A nanobody against a PilZ domain-containing protein

The starting design was a nanobody that set its three binding loops against the strands and adjoining loops of a PilZ domain-containing protein from Pseudomonadota. All structures and outcomes described here were computed rather than measured, and real binding may differ.

Target sequence: MVEKRAHQRVHPATGSEVSNVMTEKNIGRVVDISQNGFLLSSRESVKPGMILQLSLRLKELAPKTIELGAECIWSDHQDSGLTFAGFQIIDIGKIDEQLLTTVVQQLAVD

Starting nanobody: EVQLAESGGGLVEPGGSLRLSCAASGRVSSATLLGWGRQAPGKQRELVATIDRDGDAYYVDSVKGRFTISRDNAKNTVYLQMNSLKPEDTAVYYCNAQTPTWESPRRDSWGQGTQVTVSS

Predicted complex (target, then binder):
Amino acid sequence: MVEKRAHQRVHPATGSEVSNVMTEKNIGRVVDISQNGFLLSSRESVKPGMILQLSLRLKELAPKTIELGAECIWSDHQDSGLTFAGFQIIDIGKIDEQLLTTVVQQLAVD
Amino acid sequence: EVQLAESGGGLVEPGGSLRLSCAASGRVSSATLLGWGRQAPGKQRELVATIDRDGDAYYVDSVKGRFTISRDNAKNTVYLQMNSLKPEDTAVYYCNAQTPTWESPRRDSWGQGTQVTVSS
Repeated sequence: MVEKRAHQRVHPATGSEVSNVMTEKNIGRVVDISQNGFLLSSRESVKPGMILQLSLRLKELAPKTIELGAECIWSDHQDSGLTFAGFQIIDIGKIDEQLLTTVVQQLAVD
Repeated sequence: EVQLAESGGGLVEPGGSLRLSCAASGRVSSATLLGWGRQAPGKQRELVATIDRDGDAYYVDSVKGRFTISRDNAKNTVYLQMNSLKPEDTAVYYCNAQTPTWESPRRDSWGQGTQVTVSS
């Protein structure tokens, strides 16, 4: 019997940064992250279908960052100006994937 | 699931103040935002203030400068300090928890509500 497990979601320490590699701008923070996706909080609008090259700075990995390509799957812009956006990771190099695995394993809650 | 219980509502004159409290229990750590919404008679419920895990607060324009949201993590309690109240603030106020994931849009849990009436 083969059982497919959902990827573990973890919550990085406060003070994370997500930067757009192309513009070099900080666009928000990582709220949760797994091997295949992450939740962004931002004061900027992000639309579903956008594909971005991103650099994730997590305190758990400082000074290293994770670079990846991700597609916005959904976005929820609230009247307060806060945006939540779900991103699916669609491109990640071997070194960055290993860093992601490391942080997910270190922060796993079970 | 996050369970929410509000208190602190009441009758107050225009210009007055009230402090709302919300006790959160259950899977509070799964809540990305805690907050307060309100529903005035004949209107849809609207979120007015939220606070994230980092302690950063977010407000709609109609309450900026008058309302302050805060949280006490040791007590799992979120507060709404409402100053300079106006008749337009009359509503049932609900505590709110948002529990989105990267795969799923926002899911809300709401408390039972507490009535705030601003009247001379």

Residues are numbered sequentially along each chain, not by an antibody scheme. In the binder's CDR3, P100 and W102 covered a largely hydrophobic target surface that included L39, W74 and F84, while R106 paired with target D76. CDR1 rested on target V31, L82 and F84, and CDR2 surrounded target R29 with three aspartates. This design was the first running best.

1. The binder received D to Y at position 54 and Q to T at position 98. D54 had touched target T14 and formed a salt bridge with R29; Q98 had hydrogen-bonded to target Q78. The variant was predicted to engage the target far less strongly than the running best did. No reliable pose emerged, so neither substitution could be singled out.

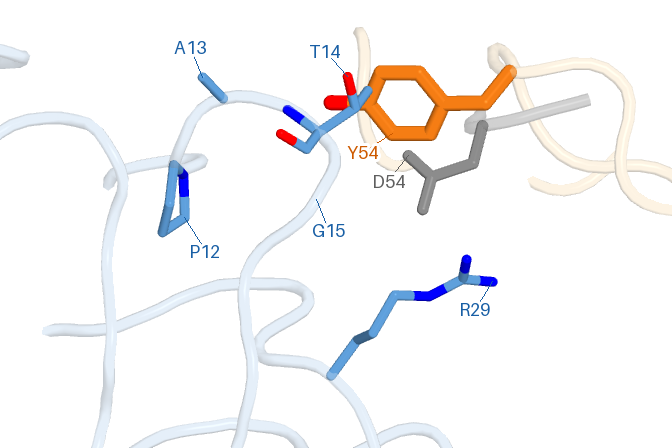
D to Y at position 54, laid onto the earlier pose near target T14 and R29, with the old side chain gray, the new one orange and target residues blue. Dashes in these pictures mark polar contacts in a single prediction; a bond that most other predictions lack is treated as absent in the text.

2. P to L at position 100 replaced a proline lying against target L39, W74 and F84. Predicted affinity rose, and this became the running best. Leucine kept the same partners and probably filled the hydrophobic patch more fully. CDR2 also rearranged: binder R53 gained a salt bridge with target D32, and binder D54 exchanged its bridge to target R29 for hydrogen bonds to H11 and T14.

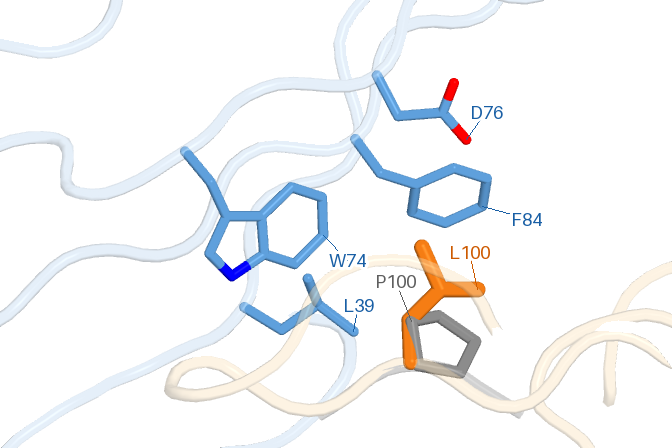
P to L at position 100, with target L39, W74, D76 and F84.

3. R to I at position 53 replaced an arginine that hydrogen-bonded to target H11 and paired with D32. Binding was predicted to be greatly weakened relative to the running best. Isoleucine still touched target H11 but could make neither polar bond, which this arrangement apparently depended on.

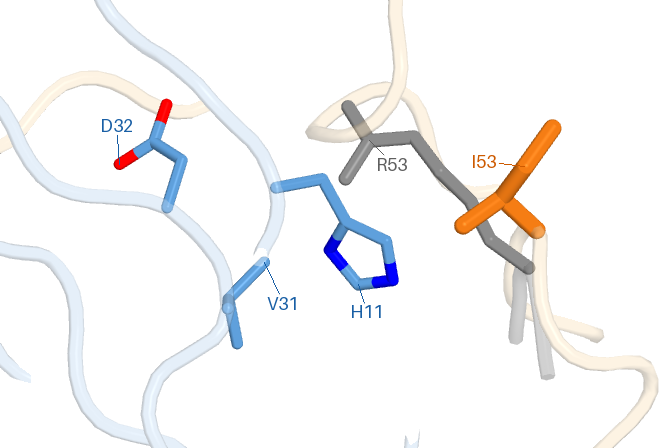
R to I at position 53, with target H11, V31 and D32.

4. A to G at position 31 altered a CDR1 residue with no consistent target contact. The modelled complex appeared far less stable than the running best. Glycine only grazed target V31 and D32, while binder T32 left target F84 and binder R53 lost its salt bridge. A more flexible loop may have unsettled these neighbours.

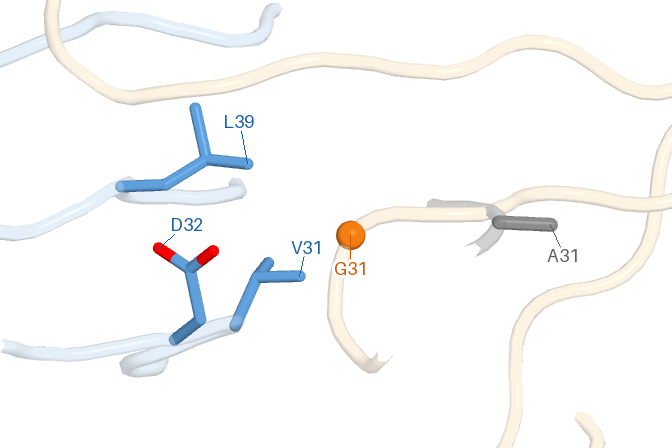
A to G at position 31, with the old binder laid onto the new pose beside target V31, D32 and L39.

5. This design combined L to M at position 33, T to L at position 101 and E to Y at position 103. L33 had touched target F84, T101 had met target R9 and made a backbone hydrogen bond to W74, and E103 had brushed W74. The variant was predicted to engage the target less strongly than the running best did. Those contacts changed little, but binder R53 now lay near target R9, and repulsion between the arginines may have contributed.

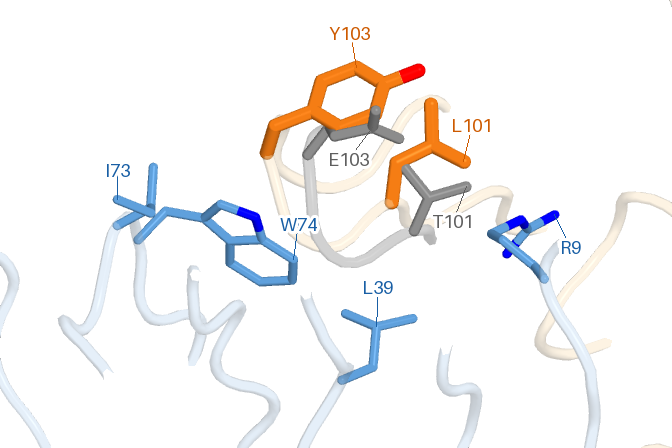
T to L at position 101 and E to Y at position 103, with target R9, L39, I73 and W74.

6. R to N at position 53 replaced the arginine bonded to target H11 and D32 with a shorter, neutral, polar residue. Predicted affinity fell sharply, and the pose was uncertain. Together with design 3, this suggested that arginine's charge or reach mattered in this setting.

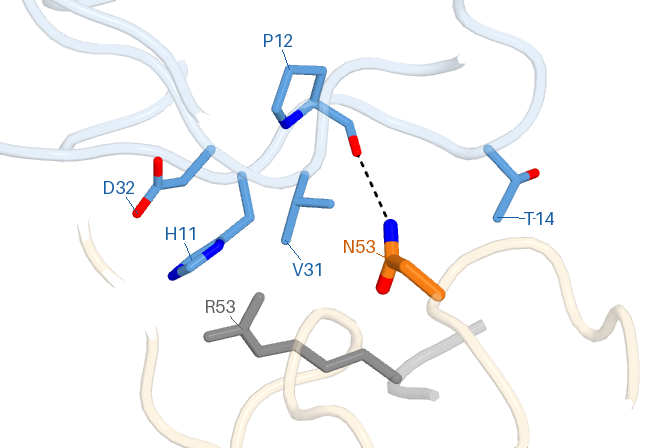
R to N at position 53, with target H11, T14, V31 and D32.

7. T to L at position 32 enlarged a side chain resting on target F84. Predicted binding was much weaker than for the running best. Leucine met target V31 instead, binder L100 lost target L39, and two CDR2 hydrogen bonds disappeared. The extra bulk probably displaced the surrounding loops.

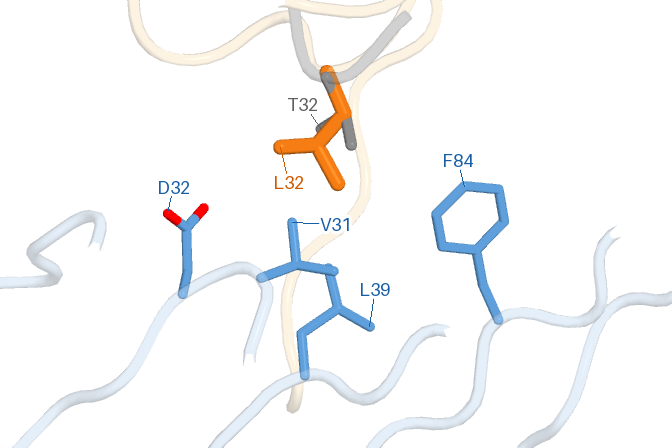
T to L at position 32, with target V31, D32, L39 and F84.

8. CDR3 received L to W at position 100, W to L at position 102 and P to L at position 105. L100 had occupied the hydrophobic patch, W102 had bonded to target S34 and spanned N36 to F38, F87 and Q88, and P105 had touched target W74. The modelled complex appeared far less stable than the running best. Binder W100 reached target D76, L102 covered fewer residues, and L105 lost contact. Any of these could have contributed.

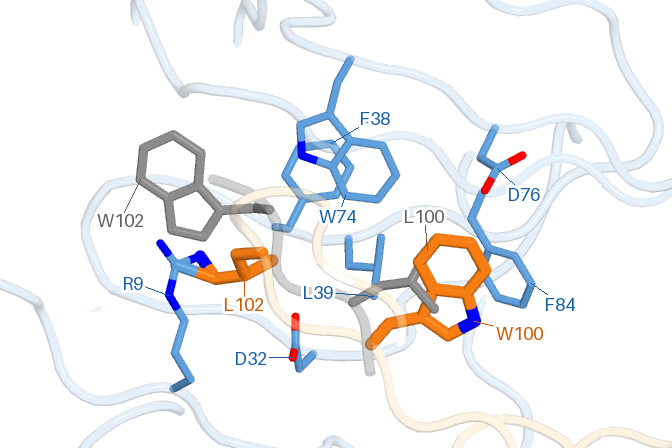
L to W at position 100 and W to L at position 102, with target R9, F38, L39, W74, D76 and F84.

9. The substitutions were A to G at position 31, Y to G at position 58 and E to W at position 103. A31 had lacked a steady partner, Y58 had bonded to target R29 and touched L82, and E103 had brushed target W74. The variant was predicted to engage the target more strongly than the running best did, and took its place. Binder W103 lay against target K4, R5 and R9, plausibly because an aromatic ring suits long, cationic side chains. Both glycines made only light contact, and binder S30 gained target H11 and a hydrogen bond to D32, while binder R53 lost its bridge to D32. Since G31 alone had fared badly, the gain presumably needed one or both companions.

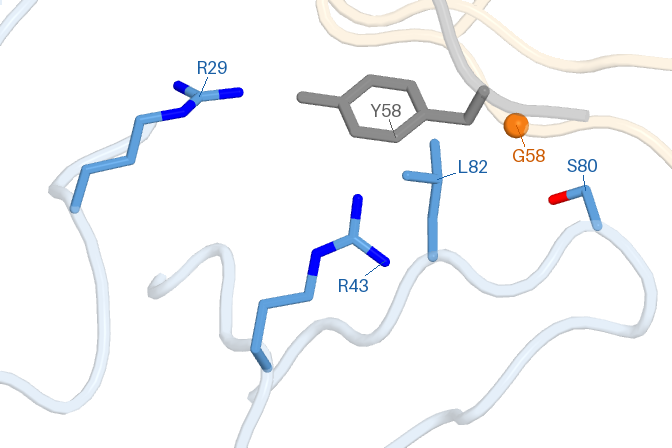
Y to G at position 58, with target R29, R43, S80 and L82.

10. P to I at position 105 replaced the proline resting on target W74. Predicted affinity fell steeply. Isoleucine, like leucine earlier, made no lasting contact, and binder S30 lost target D32. Proline probably both shaped CDR3 and presented a ring that suited the target's tryptophan.

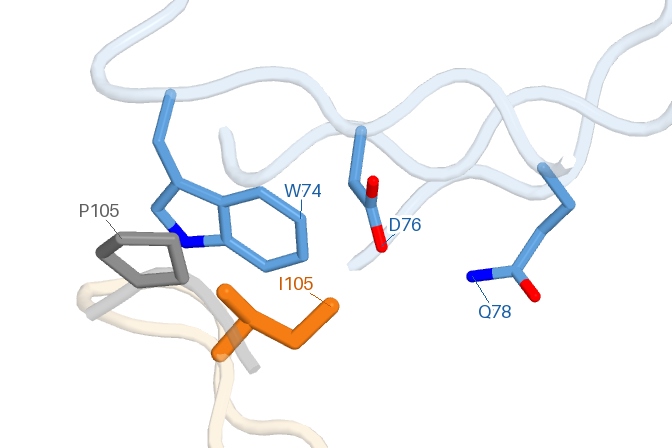
P to I at position 105, with target W74, D76 and Q78.

11. This design paired L to V at position 33 with R to I at position 53, whose old residues touched target F84 and H11 respectively. Predicted binding improved, giving a new running best. Both contacts persisted, and binder D52 also reached target F84. Unlike in design 3, the arginine had no salt bridge left to lose, which may explain why isoleucine was now acceptable. The gain could not be assigned to either substitution.

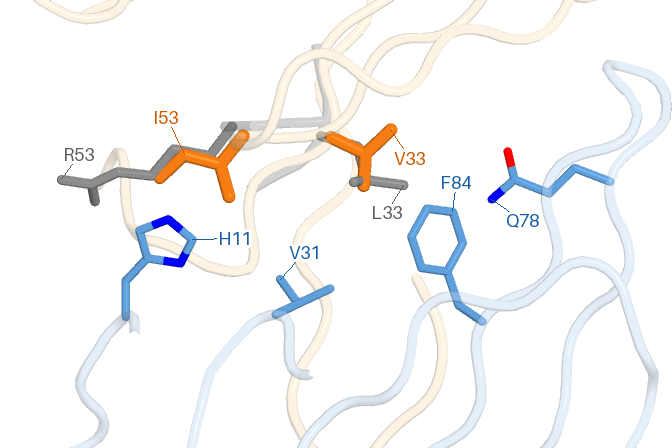
L to V at position 33 and R to I at position 53, with target H11, V31, Q78 and F84.

12. The binder received S to R at position 30, G to Q at position 31 and Y to M at position 59. S30 had touched target H11 and bonded to D32, G31 had grazed target R9, D32 and L39, and Y59 had shared a backbone hydrogen bond with target S80. The modelled complex appeared far less stable than the running best. Binder M59 kept that bond and Q31 took over the one to target D32, but R30 scarcely reached target H11 and CDR2 lost contacts. The larger CDR1 residues may have crowded the interface.

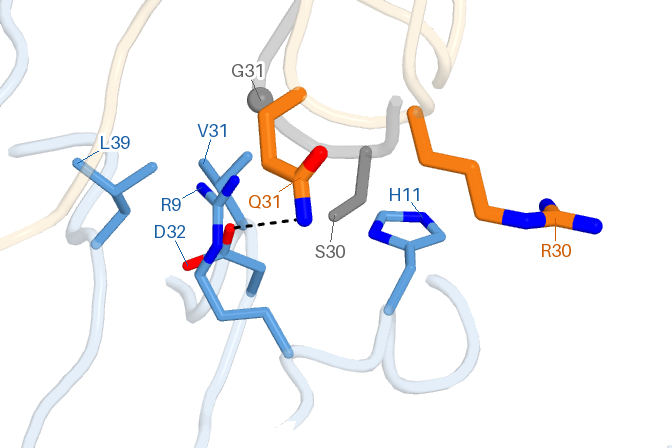
S to R at position 30 and G to Q at position 31, with target R9, H11, D32 and L39.

13. The substitutions were G to K at position 31, D to A at position 54 and S to Q at position 104. G31 had made only glancing contacts, D54 had bonded to target H11, T14 and R29, and S104 had made a backbone hydrogen bond to target W74. The variant was predicted to engage the target far less strongly than the running best did. Binder Q104 kept its bond, but A54 lost its polar links, and K31 met target H11 while binder S30 lost both partners. Either disruption was a plausible cause.

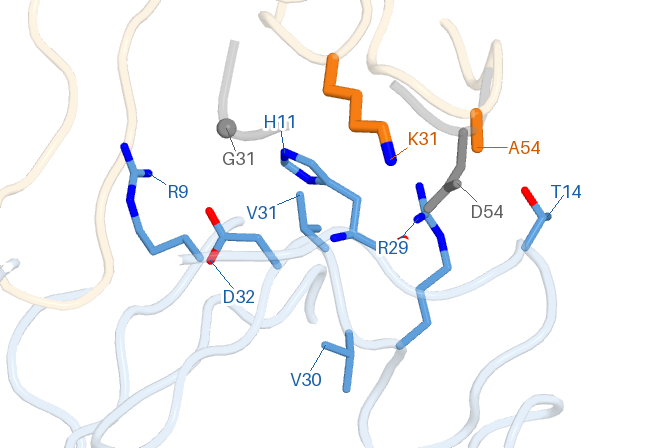
G to K at position 31 and D to A at position 54, with target H11, T14, R29 and D32.

14. Three starting residues returned through V to L at position 33, G to Y at position 58 and W to E at position 103. The outgoing residues had touched target F84, skimmed S80 and L82, and lain against R9, respectively. Predicted affinity fell sharply. Binder L33 kept target F84 and Y58 met L82, but E103 did not contact R9, and binder T50 lost target S80. At least one of the replaced residues seemed important alongside G31 and I53.

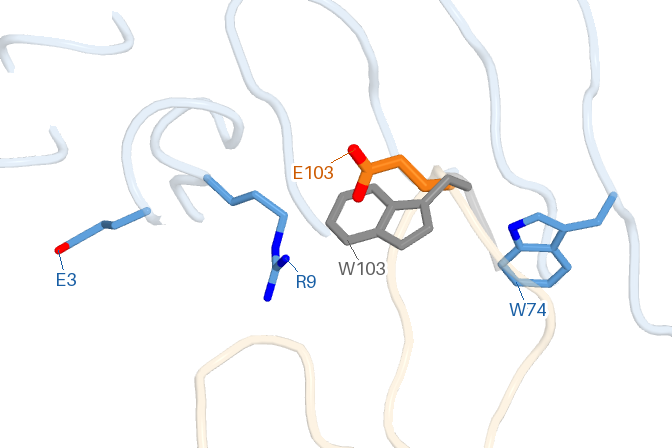
W to E at position 103, with target E3, R9 and W74.

15. A to T at position 57 accompanied L to F at position 100. A57 had brushed target L82; L100 had filled the hydrophobic patch and made a backbone hydrogen bond to target R9. Predicted binding weakened relative to the running best. Binder T57 gained a backbone bond to target R43, while F100 lost the one to R9 and, like tryptophan earlier, extended to D76. An aromatic ring may be too large here, although neither was tested alone.

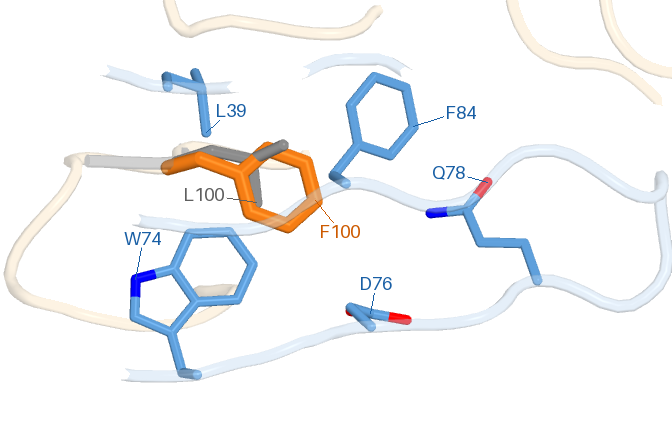
L to F at position 100, with target L39, W74, D76 and F84.

16. D to G at position 52 removed a side chain that paired with target R29 and touched F84. The modelled complex appeared about as stable as the running best, which was retained. Glycine merely skimmed target L82, and binder T50 gained a hydrogen bond to target Q78. With binder D54 and D56 still paired with target R29, a third aspartate was probably dispensable.

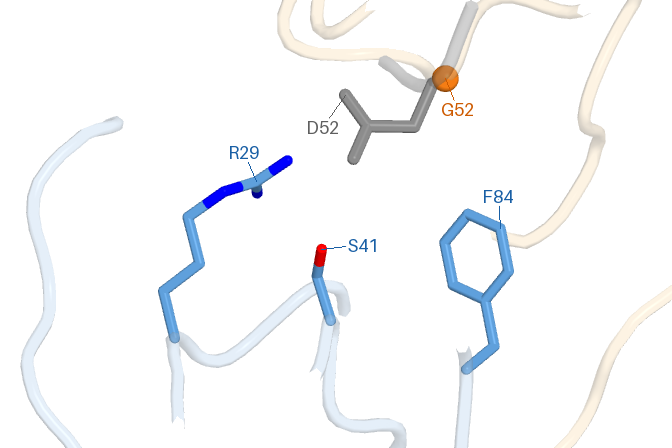
D to G at position 52, with target R29, S41 and F84.

17. I to L at position 53 accompanied D to N at position 54. I53 had touched target H11, and D54 had bonded to target H11, T14 and R29. The variant was predicted to engage the target about as strongly as the running best did, and was not carried forward. Leucine kept target H11, while asparagine formed hydrogen bonds with target R29 and V30. These may have compensated for the salt bridges lost at binder positions 52 and 54.

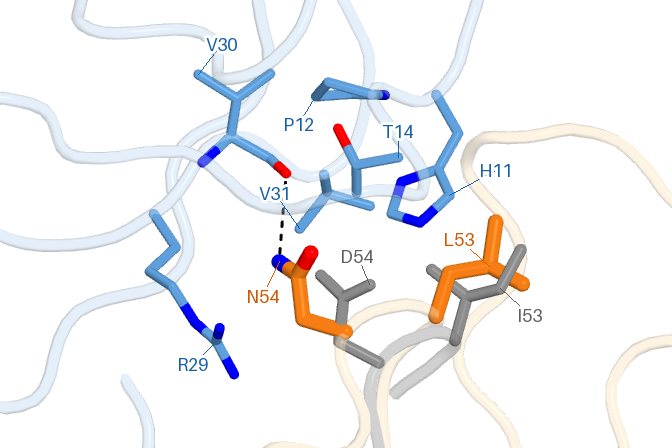
I to L at position 53 and D to N at position 54, with target H11, T14, R29 and V30.

18. The binder received T to I at position 50 and W to S at position 102. T50 had hydrogen-bonded to target S80, and W102 had covered target N36 to F38, I73 and G86 to Q88. Predicted affinity fell. Isoleucine exchanged the hydrogen bond for contact with target L82 and F84. Serine kept the backbone bond to target W74 but otherwise touched only G37 and F38. Lost tryptophan coverage was a likely, though not isolated, cause.

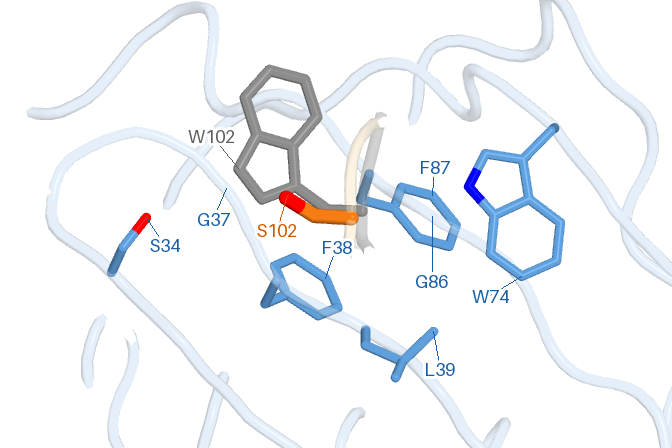
W to S at position 102, with target G37, F38, W74, G86 and F87.

Design 11 was the overall best, with a confidently modelled interface and far better predicted binding than the start. It carried L100 from design 2, G31, G58 and W103 from design 9, and V33 and I53 of its own.

Final nanobody: EVQLAESGGGLVEPGGSLRLSCAASGRVSSGTVLGWGRQAPGKQRELVATIDIDGDAGYVDSVKGRFTISRDNAKNTVYLQMNSLKPEDTAVYYCNAQTLTWWSPRRDSWGQGTQVTVSS

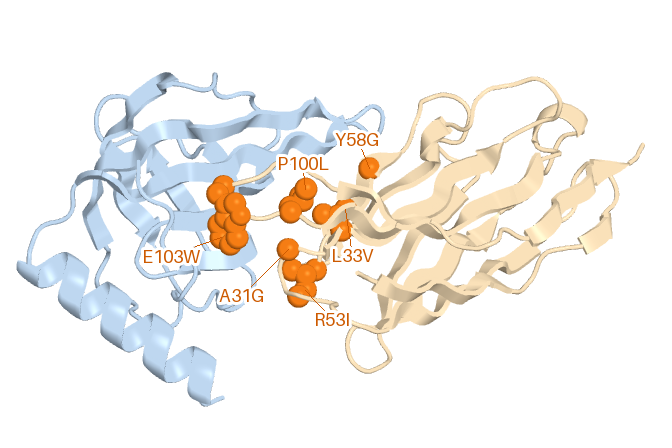
The final complex, with the target pale blue, the binder pale orange and side chains differing from the start as orange spheres.

For this target, the predictions favored a binder anchored by CDR3: leucine at position 100 against target L39, W74 and F84, proline at 105 against W74, and backbone hydrogen bonds to that same tryptophan. With less direct evidence, they favored tryptophan at 102 across the target's F38 and F87 region and at 103 beside R9. Binder Q98 and R106 supplied polar links to target Q78 and D76.

Around this core, the favored binder had small CDR1 residues, with S30 bonding to target D32, and a hydrogen-bonding residue at 54. Acidic residues faced target R29, though not all were needed. Position 53 favored arginine while it bridged to target D32, and accepted isoleucine or leucine against H11 once that bridge had gone. The predictions argued against leucine at 32 and replacing P105 and, more tentatively, against long side chains at 30 and 31, aromatic ones at 100 and smaller ones at 102. Glycine at 31 was favored only in combination, so such preferences are best read in the context of the surrounding loops.